The surface our binder covers is a patch of strands and loops with a stretch of helix alongside. It belongs to a HicB family antitoxin from Hyphomicrobiales, part of a type II toxin-antitoxin system, and the sequence may be just one domain of the protein.

Here is the target: MRHFLAILEDAGPNHAVGVWFPDVPGCFSAGDTFDEALVNAREALASHLALLRSEGAALPSPRTIEELKRDSEVAGELKDYIVAAVDYDEAAISEAAE

And here is the starting nanobody: QVQLVESGGGLVQAGDSLRLSCAASGRIPSGYTMGWFRQAPGKERERVASIRLQDGTTDYADSVKGRFTISRDNAKRTLYLQMNTLKPEDTAVYYCAAISFVGVEYWGQGTQVTVSS

Computed backbone of the complex, before any changes:
Amino acid sequence: MRHFLAILEDAGPNHAVGVWFPDVPGCFSAGDTFDEALVNAREALASHLALLRSEGAALPSPRTIEELKRDSEVAGELKDYIVAAVDYDEAAISEAAE
Amino acid sequence: QVQLVESGGGLVQAGDSLRLSCAASGRIPSGYTMGWFRQAPGKERERVASIRLQDGTTDYADSVKGRFTISRDNAKRTLYLQMNTLKPEDTAVYYCAAISFVGVEYWGQGTQVTVSS
Repeated sequence: MRHFLAILEDAGPNHAVGVWFPDVPGCFSAGDTFDEALVNAREALASHLALLRSEGAALPSPRTIEELKRDSEVAGELKDYIVAAVDYDEAAISEAAE
Repeated sequence: QVQLVESGGGLVQAGDSLRLSCAASGRIPSGYTMGWFRQAPGKERERVASIRLQDGTTDYADSVKGRFTISRDNAKRTLYLQMNTLKPEDTAVYYCAAISFVGVEYWGQGTQVTVSS
């Protein structure tokens, strides 16, 4: 299993936990708790990659935490928010790219 | 906390151009979309243009397509709206917004744009 790193934002008690992926633009999820948001993020990631495959688009490549720390547009978020690894099935996605 | 401050509004004649700016007091999460909304007297606030921060994907209301251009400068934390070929029906208070996946998280105070015929 490979993973993309996700960023989780808790905007307060009256807001859902939001999740987005620095390396997968347009892919997001949410949940009432961090755990629910992460469960939903796995499904959102799989669905988004499957959509890209079905459109013939290039699939994004995941960056490591160290690589993201060197990206000035992302580095501040790694300090401010919770970061999680979200797994995906690379073999299933790679086969679809054909 | 992030504050959004609009500037660049004013009174212009039909056919003129204006450029609105929106300065953010802090970092906007890269997963957000930034947008411009407007509200004319007696009407509901409507989305004018938006830009996804992750990849720059833009979207425009039909009424402004081809005339307005949204853009951003990440280094200056500034969002822009270039408004060309202004019409009297563009008269409104224009608001900058930062939009999460669950809704607008931050609104600016607004800047008045008035287009006379």

We number straight along each chain, without an antibody numbering scheme. Every structure and every effect you will meet is computed, and none has been confirmed by experiment. Each mutant is compared with the parent, the best design so far.

We begin with Q to L at position 54, in CDR2. The starting nanobody has no reliable pose, so we cannot say what the glutamine touches. The mutant scores level with the parent. It is no easier to place, and the glutamine stays.

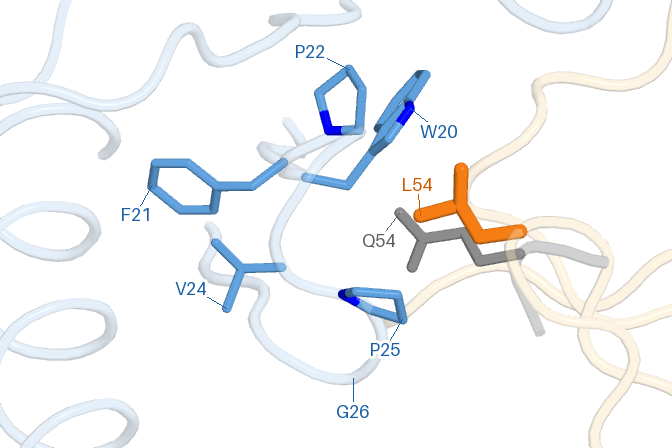
Q to L at position 54 near target residues F21, P22, P25 and G26, with the old side chain gray, the new one orange and the target blue. Only one of the repeated predictions is pictured each time, with dashes for its possible hydrogen bonds; the text follows the consensus of the predictions, so the two can differ.

In CDR1 we try Y to I at position 32, again with no known contacts. This is predicted to weaken binding. The mutant has no dependable pose either, so the cause is unclear, and we keep the tyrosine.

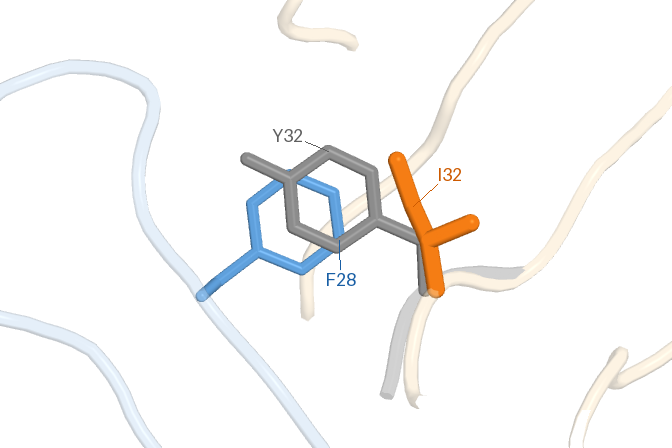
Y to I at position 32 near target F28, with the old binder laid onto the new pose.

Next door is G to N at position 31, where the glycine's partners are equally uncertain. The calculation disfavors it. Glycine allows unusual backbone shapes that the loop may need, but without a credible pose that is a guess.

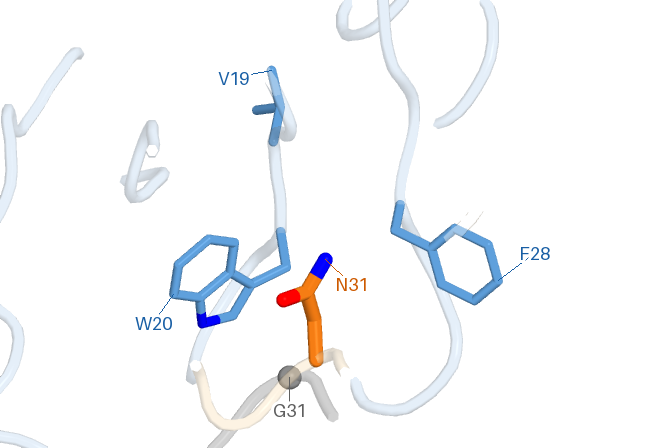
G to N at position 31, with target V19, W20 and F28.

Now to CDR3, and E to N at position 105, a glutamate with no assignable contacts. This is predicted to boost binding, and the mutant becomes the parent. A pose emerges in which the asparagine just grazes target E9. So slight a contact suggests that the gain comes from removing a negative charge near another one.

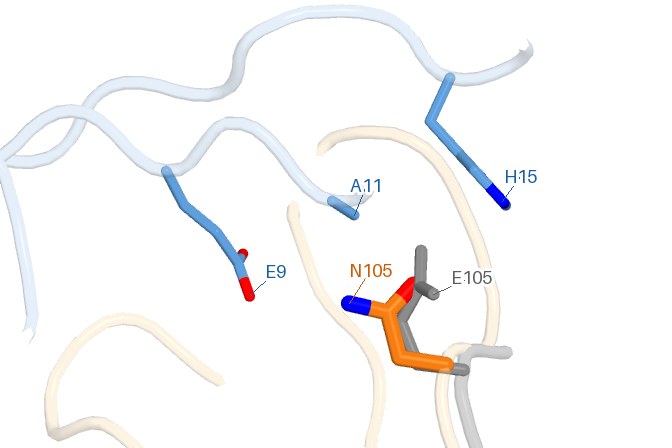
E to N at position 105, with target E9, A11 and H15.

On this parent we repeat Q to L at position 54. The glutamine hydrogen-bonds to the target backbone at F21 and G26 and rests against P25. The mutant scores below the parent. Leucine lies against target P22 and P25 but cannot make those bonds, and binder V102 loses touch with target A16. The added packing apparently does not cover the losses.

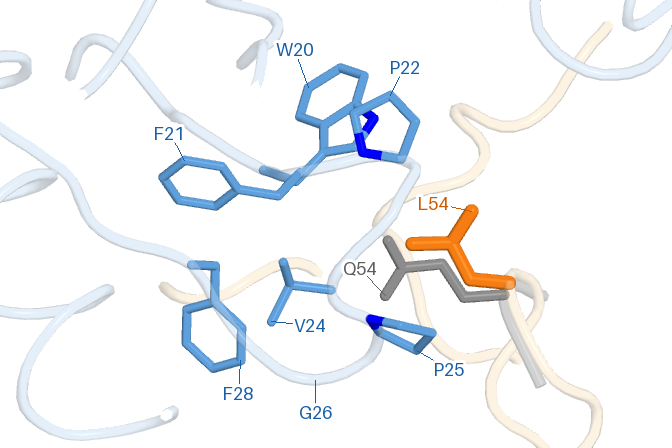
Q to L at position 54, with target F21, P22, P25 and G26.

Its neighbor gets D to R at position 55, where the aspartate leans on target P25. Binding is predicted to diminish sharply, and no convincing pose remains. A long, positive side chain may not fit here, though we cannot separate size from charge.

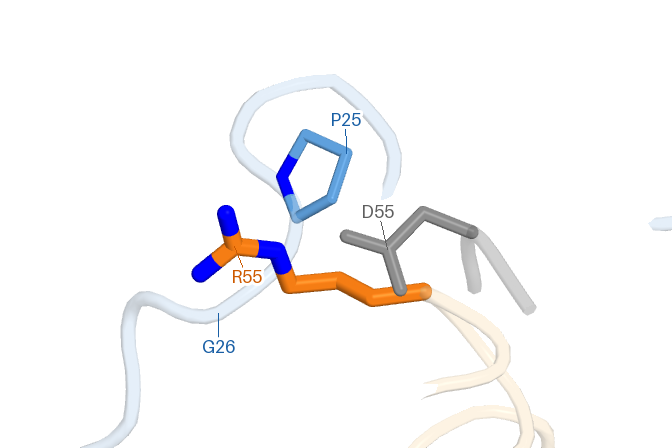
D to R at position 55, with target P25 and G26.

Back in CDR1, take R to S at position 27. The arginine forms a salt bridge with target D80. Predicted binding is essentially unchanged. Serine makes no lasting contact, so the bridge seems to add little, as is common for solvent-exposed ion pairs. The parent keeps its arginine.

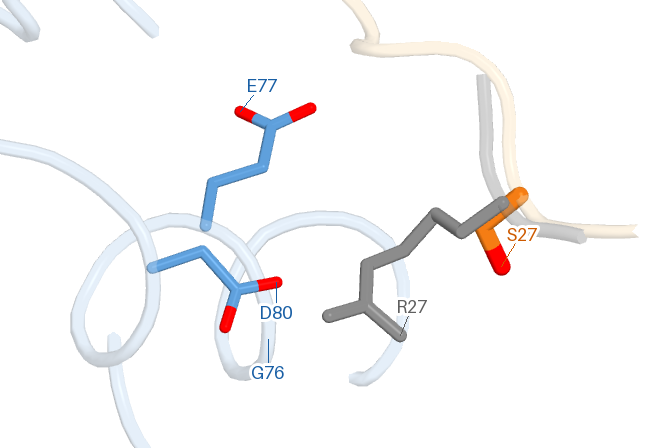
R to S at position 27, with target G76, E77 and D80.

What about Y to Q at position 32? In the current pose, the tyrosine lies against target E9 and hydrogen-bonds to it. The substitution is strongly disfavored by the calculation, and the pose becomes unreliable. Glutamine can donate a hydrogen bond too, but probably lacks the reach and rigid surface of the ring.

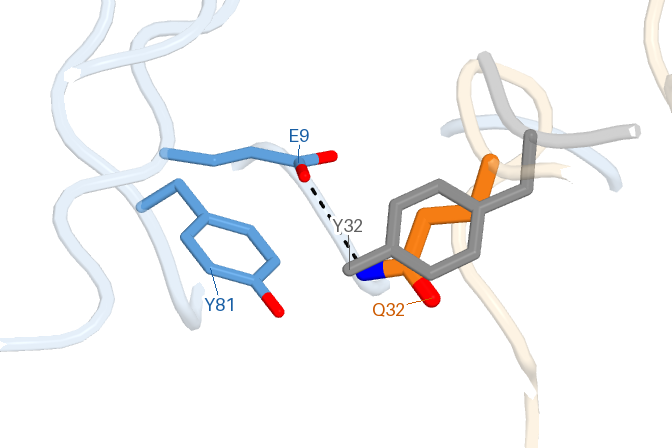
Y to Q at position 32, with target E9 and Y81.

Then comes S to H at position 30. The serine hydrogen-bonds to target E77 through both side chain and backbone. This mutant scores far below the parent and cannot be placed with confidence. With the backbone that close to the target, there is plausibly no room for a ring.

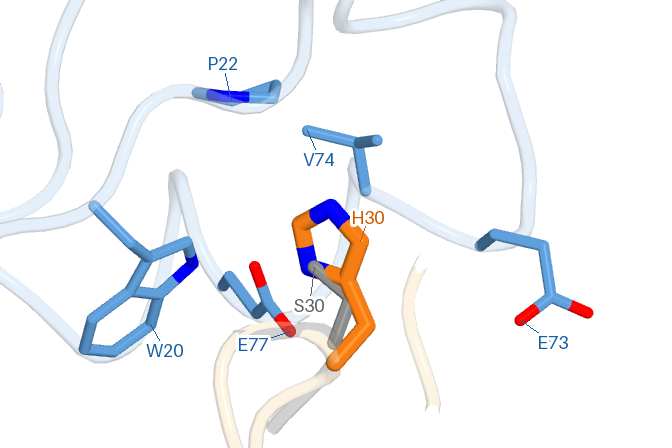
S to H at position 30, with target W20, E73 and E77.

One step back along the loop is P to F at position 29. The proline nestles against the target's aromatic W20 and Y81. The substitution is predicted to weaken binding greatly, and it leaves no trustworthy pose. Phenylalanine is also hydrophobic, but it is larger and probably gives up the loop shape that proline enforces.

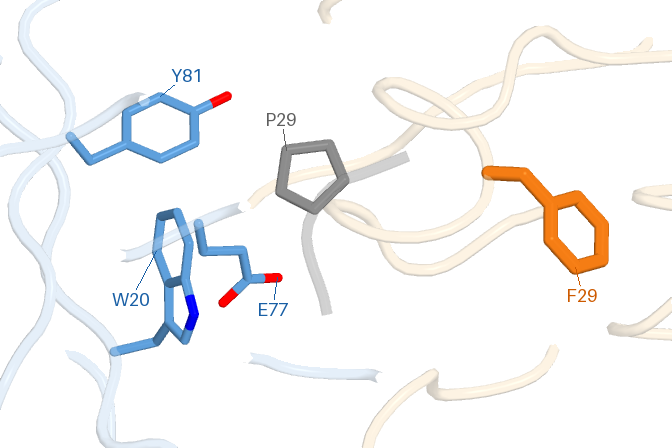
P to F at position 29 with target W20, E77 and Y81, the mutant laid onto the parent's pose.

In CDR2 we make R to Y at position 52, where the arginine only brushes target G26. The calculation favors this mutant, and it becomes the parent. Tyrosine packs against target G26 and F28 and hydrogen-bonds to the G26 backbone, a bond that binder Q54 gives up. Elsewhere, binder N74 gains packing and a hydrogen bond with target E73, and binder V104 reaches target H15. A flat ring likely suits the open surface that a glycine leaves.

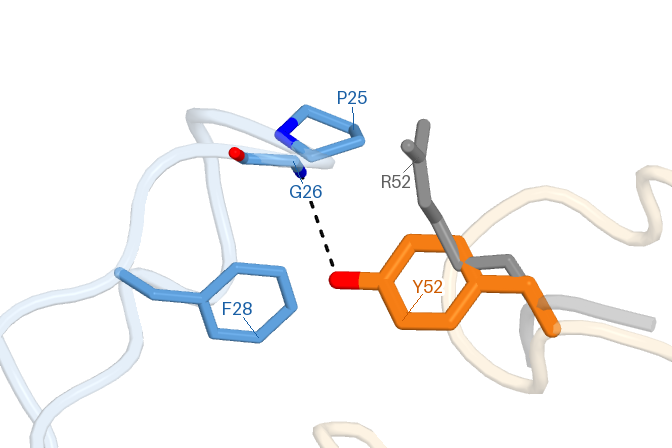
R to Y at position 52, with target P25, G26 and F28.

Consider S to K at position 30, where the serine now hydrogen-bonds to target W20 as well as E77. Predicted binding diminishes steeply, and the pose is no longer dependable. You might expect lysine to suit a nearby glutamate, but, as with histidine, the site seems to need something small.

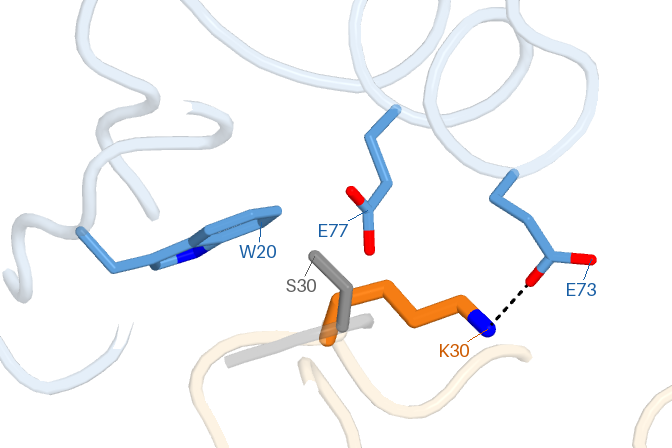
S to K at position 30, with target W20, E73 and E77.

We turn to Y to N at position 32, with the tyrosine still packed and bonded to target E9. The mutant scores far below the parent. Asparagine, presumably too short, holds no steady contact. Binder K76 takes over target E73 from binder N74, forming a salt bridge that evidently does not compensate.

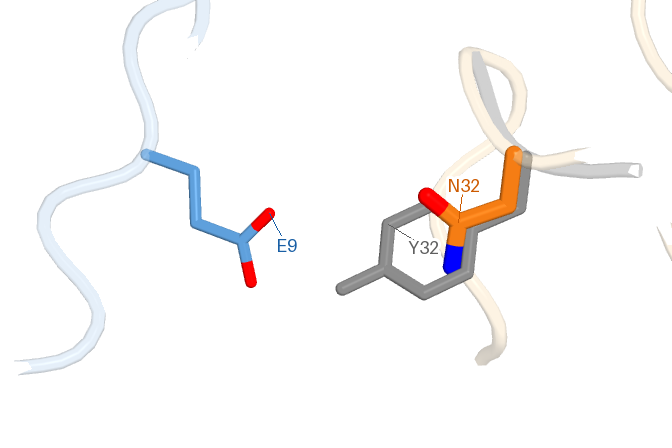
Y to N at position 32, with target E9.

With Y to R at position 32, a positive charge replaces that same ring and hydroxyl beside target E9. The calculation heavily disfavors it. Arginine does form a salt bridge with E9, but the packing is gone, which suggests that charge cannot substitute for fit.

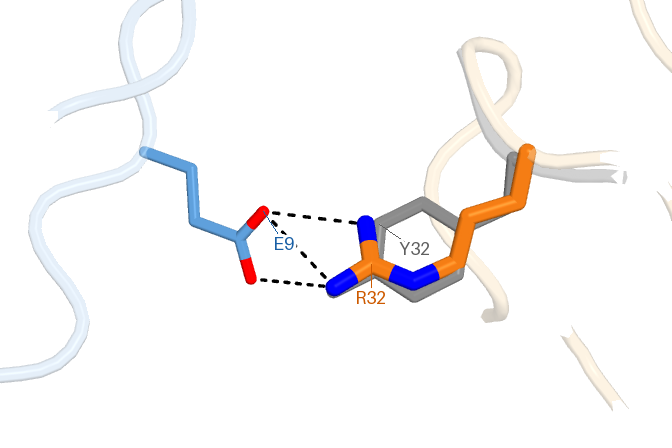
Y to R at position 32, with target E9.

In CDR3 we have V to A at position 104, where the valine sits against target H15. This is predicted to weaken binding. Alanine still touches H15, so the contact pattern alone does not explain it, though a smaller side chain presumably buries less surface.

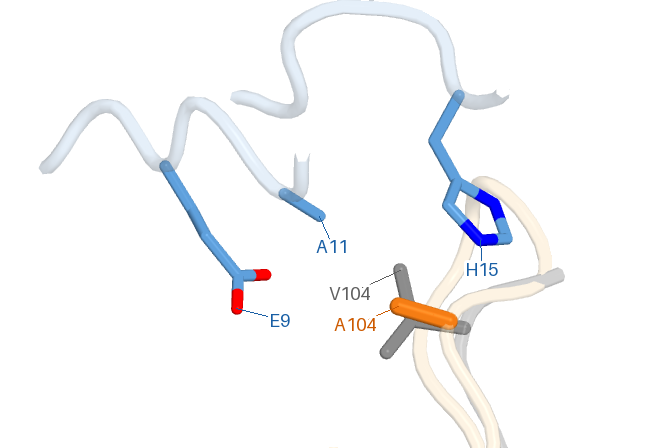
V to A at position 104, with target E9, A11 and H15.

Nearby is V to Y at position 102. This valine covers target A16 and G18. The mutant scores far below the parent. Tyrosine keeps A16 and reaches target A30 but leaves G18, while binder P29, N74 and V104 lose their packing on target Y81, E73 and H15, respectively. The large ring probably pries the surfaces apart.

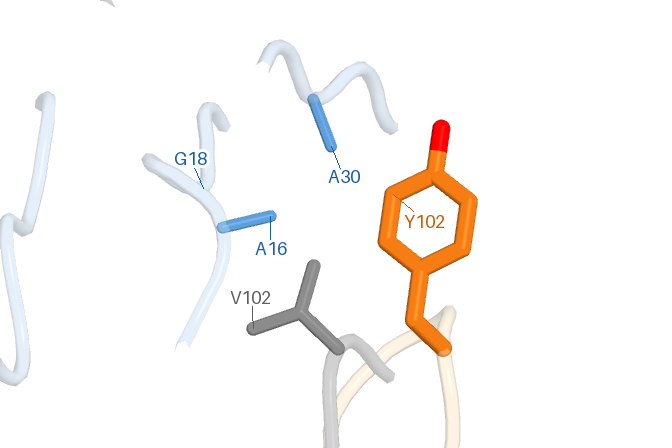
V to Y at position 102, with target A16, G18 and A30.

We return to Q to L at position 54. In this parent, the glutamine rests on target P25 and bonds to the backbone of F21 only. The substitution is predicted to strengthen binding, and we carry it forward. Leucine again packs on target P22 and P25. The likely difference is that binder Y52 now supplies the bond to target G26, so losing glutamine costs less. The same substitution has been neutral, unfavorable and favorable, depending on its background.

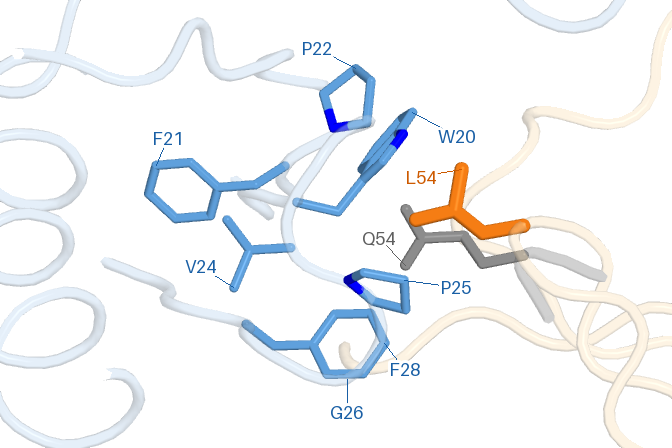
Q to L at position 54, with target F21, P22, P25 and G26.

Now take Y to F at position 32, removing just the hydroxyl from the tyrosine that packs and bonds to target E9. Binding is predicted to diminish severely. Phenylalanine hardly meets E9. Together with the other replacements here, this suggests that both ring and hydroxyl are needed.

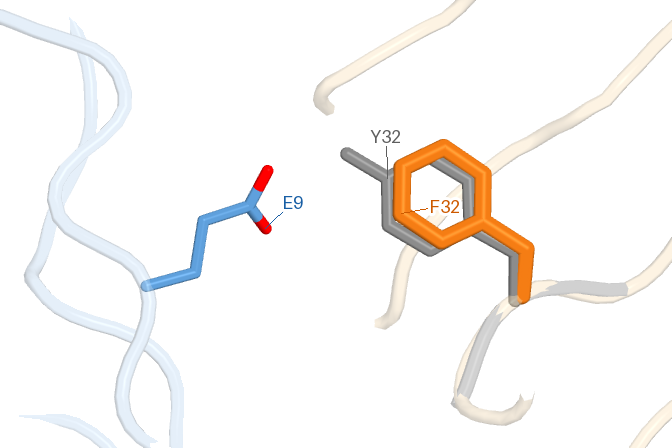
Y to F at position 32, with target E9.

The best design, then, carries R to Y at position 52, Q to L at position 54 and E to N at position 105. It scores far above the start, with a predicted interface of moderate confidence.

Its sequence is: QVQLVESGGGLVQAGDSLRLSCAASGRIPSGYTMGWFRQAPGKERERVASIYLLDGTTDYADSVKGRFTISRDNAKRTLYLQMNTLKPEDTAVYYCAAISFVGVNYWGQGTQVTVSS

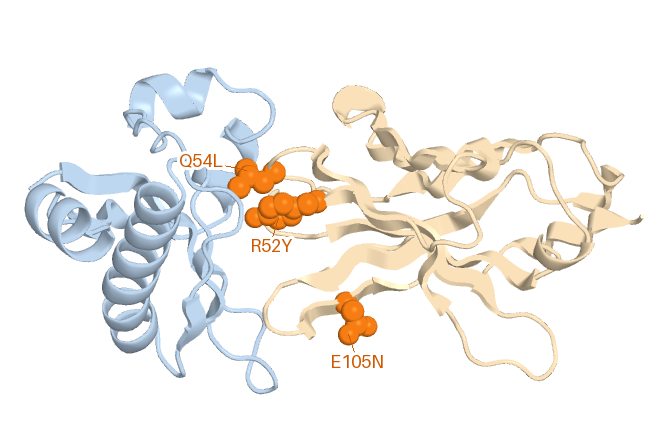
The final complex, with the target pale blue, the binder pale orange and side chains that differ from the start as orange spheres.

So what does this target want? In CDR1, the predictions favor proline at 29 against target W20 and Y81, a small serine at 30 bonding to target W20 and E77, glycine at 31, and tyrosine at 32 for target E9. In CDR2, they favor tyrosine at 52 over target G26 and F28 and, once that is present, leucine at 54 on target P22 and P25. In CDR3, they favor valines at 102 and 104, against target A16, G18 and H15, and a neutral residue over glutamate at 105. Binder F101 on target F28, and framework R72 and N74 on target E73, complete the modelled interface but go untested.

The calculations argue against larger side chains at binder positions 29, 30 and 102, arginine at 55, trimming 104, and every replacement tried at 32. They also give little reason to chase salt bridges: the one from position 27 appears dispensable, and the one from position 32 does not make up for tyrosine. What they favor is close fit with well-placed hydrogen bonds.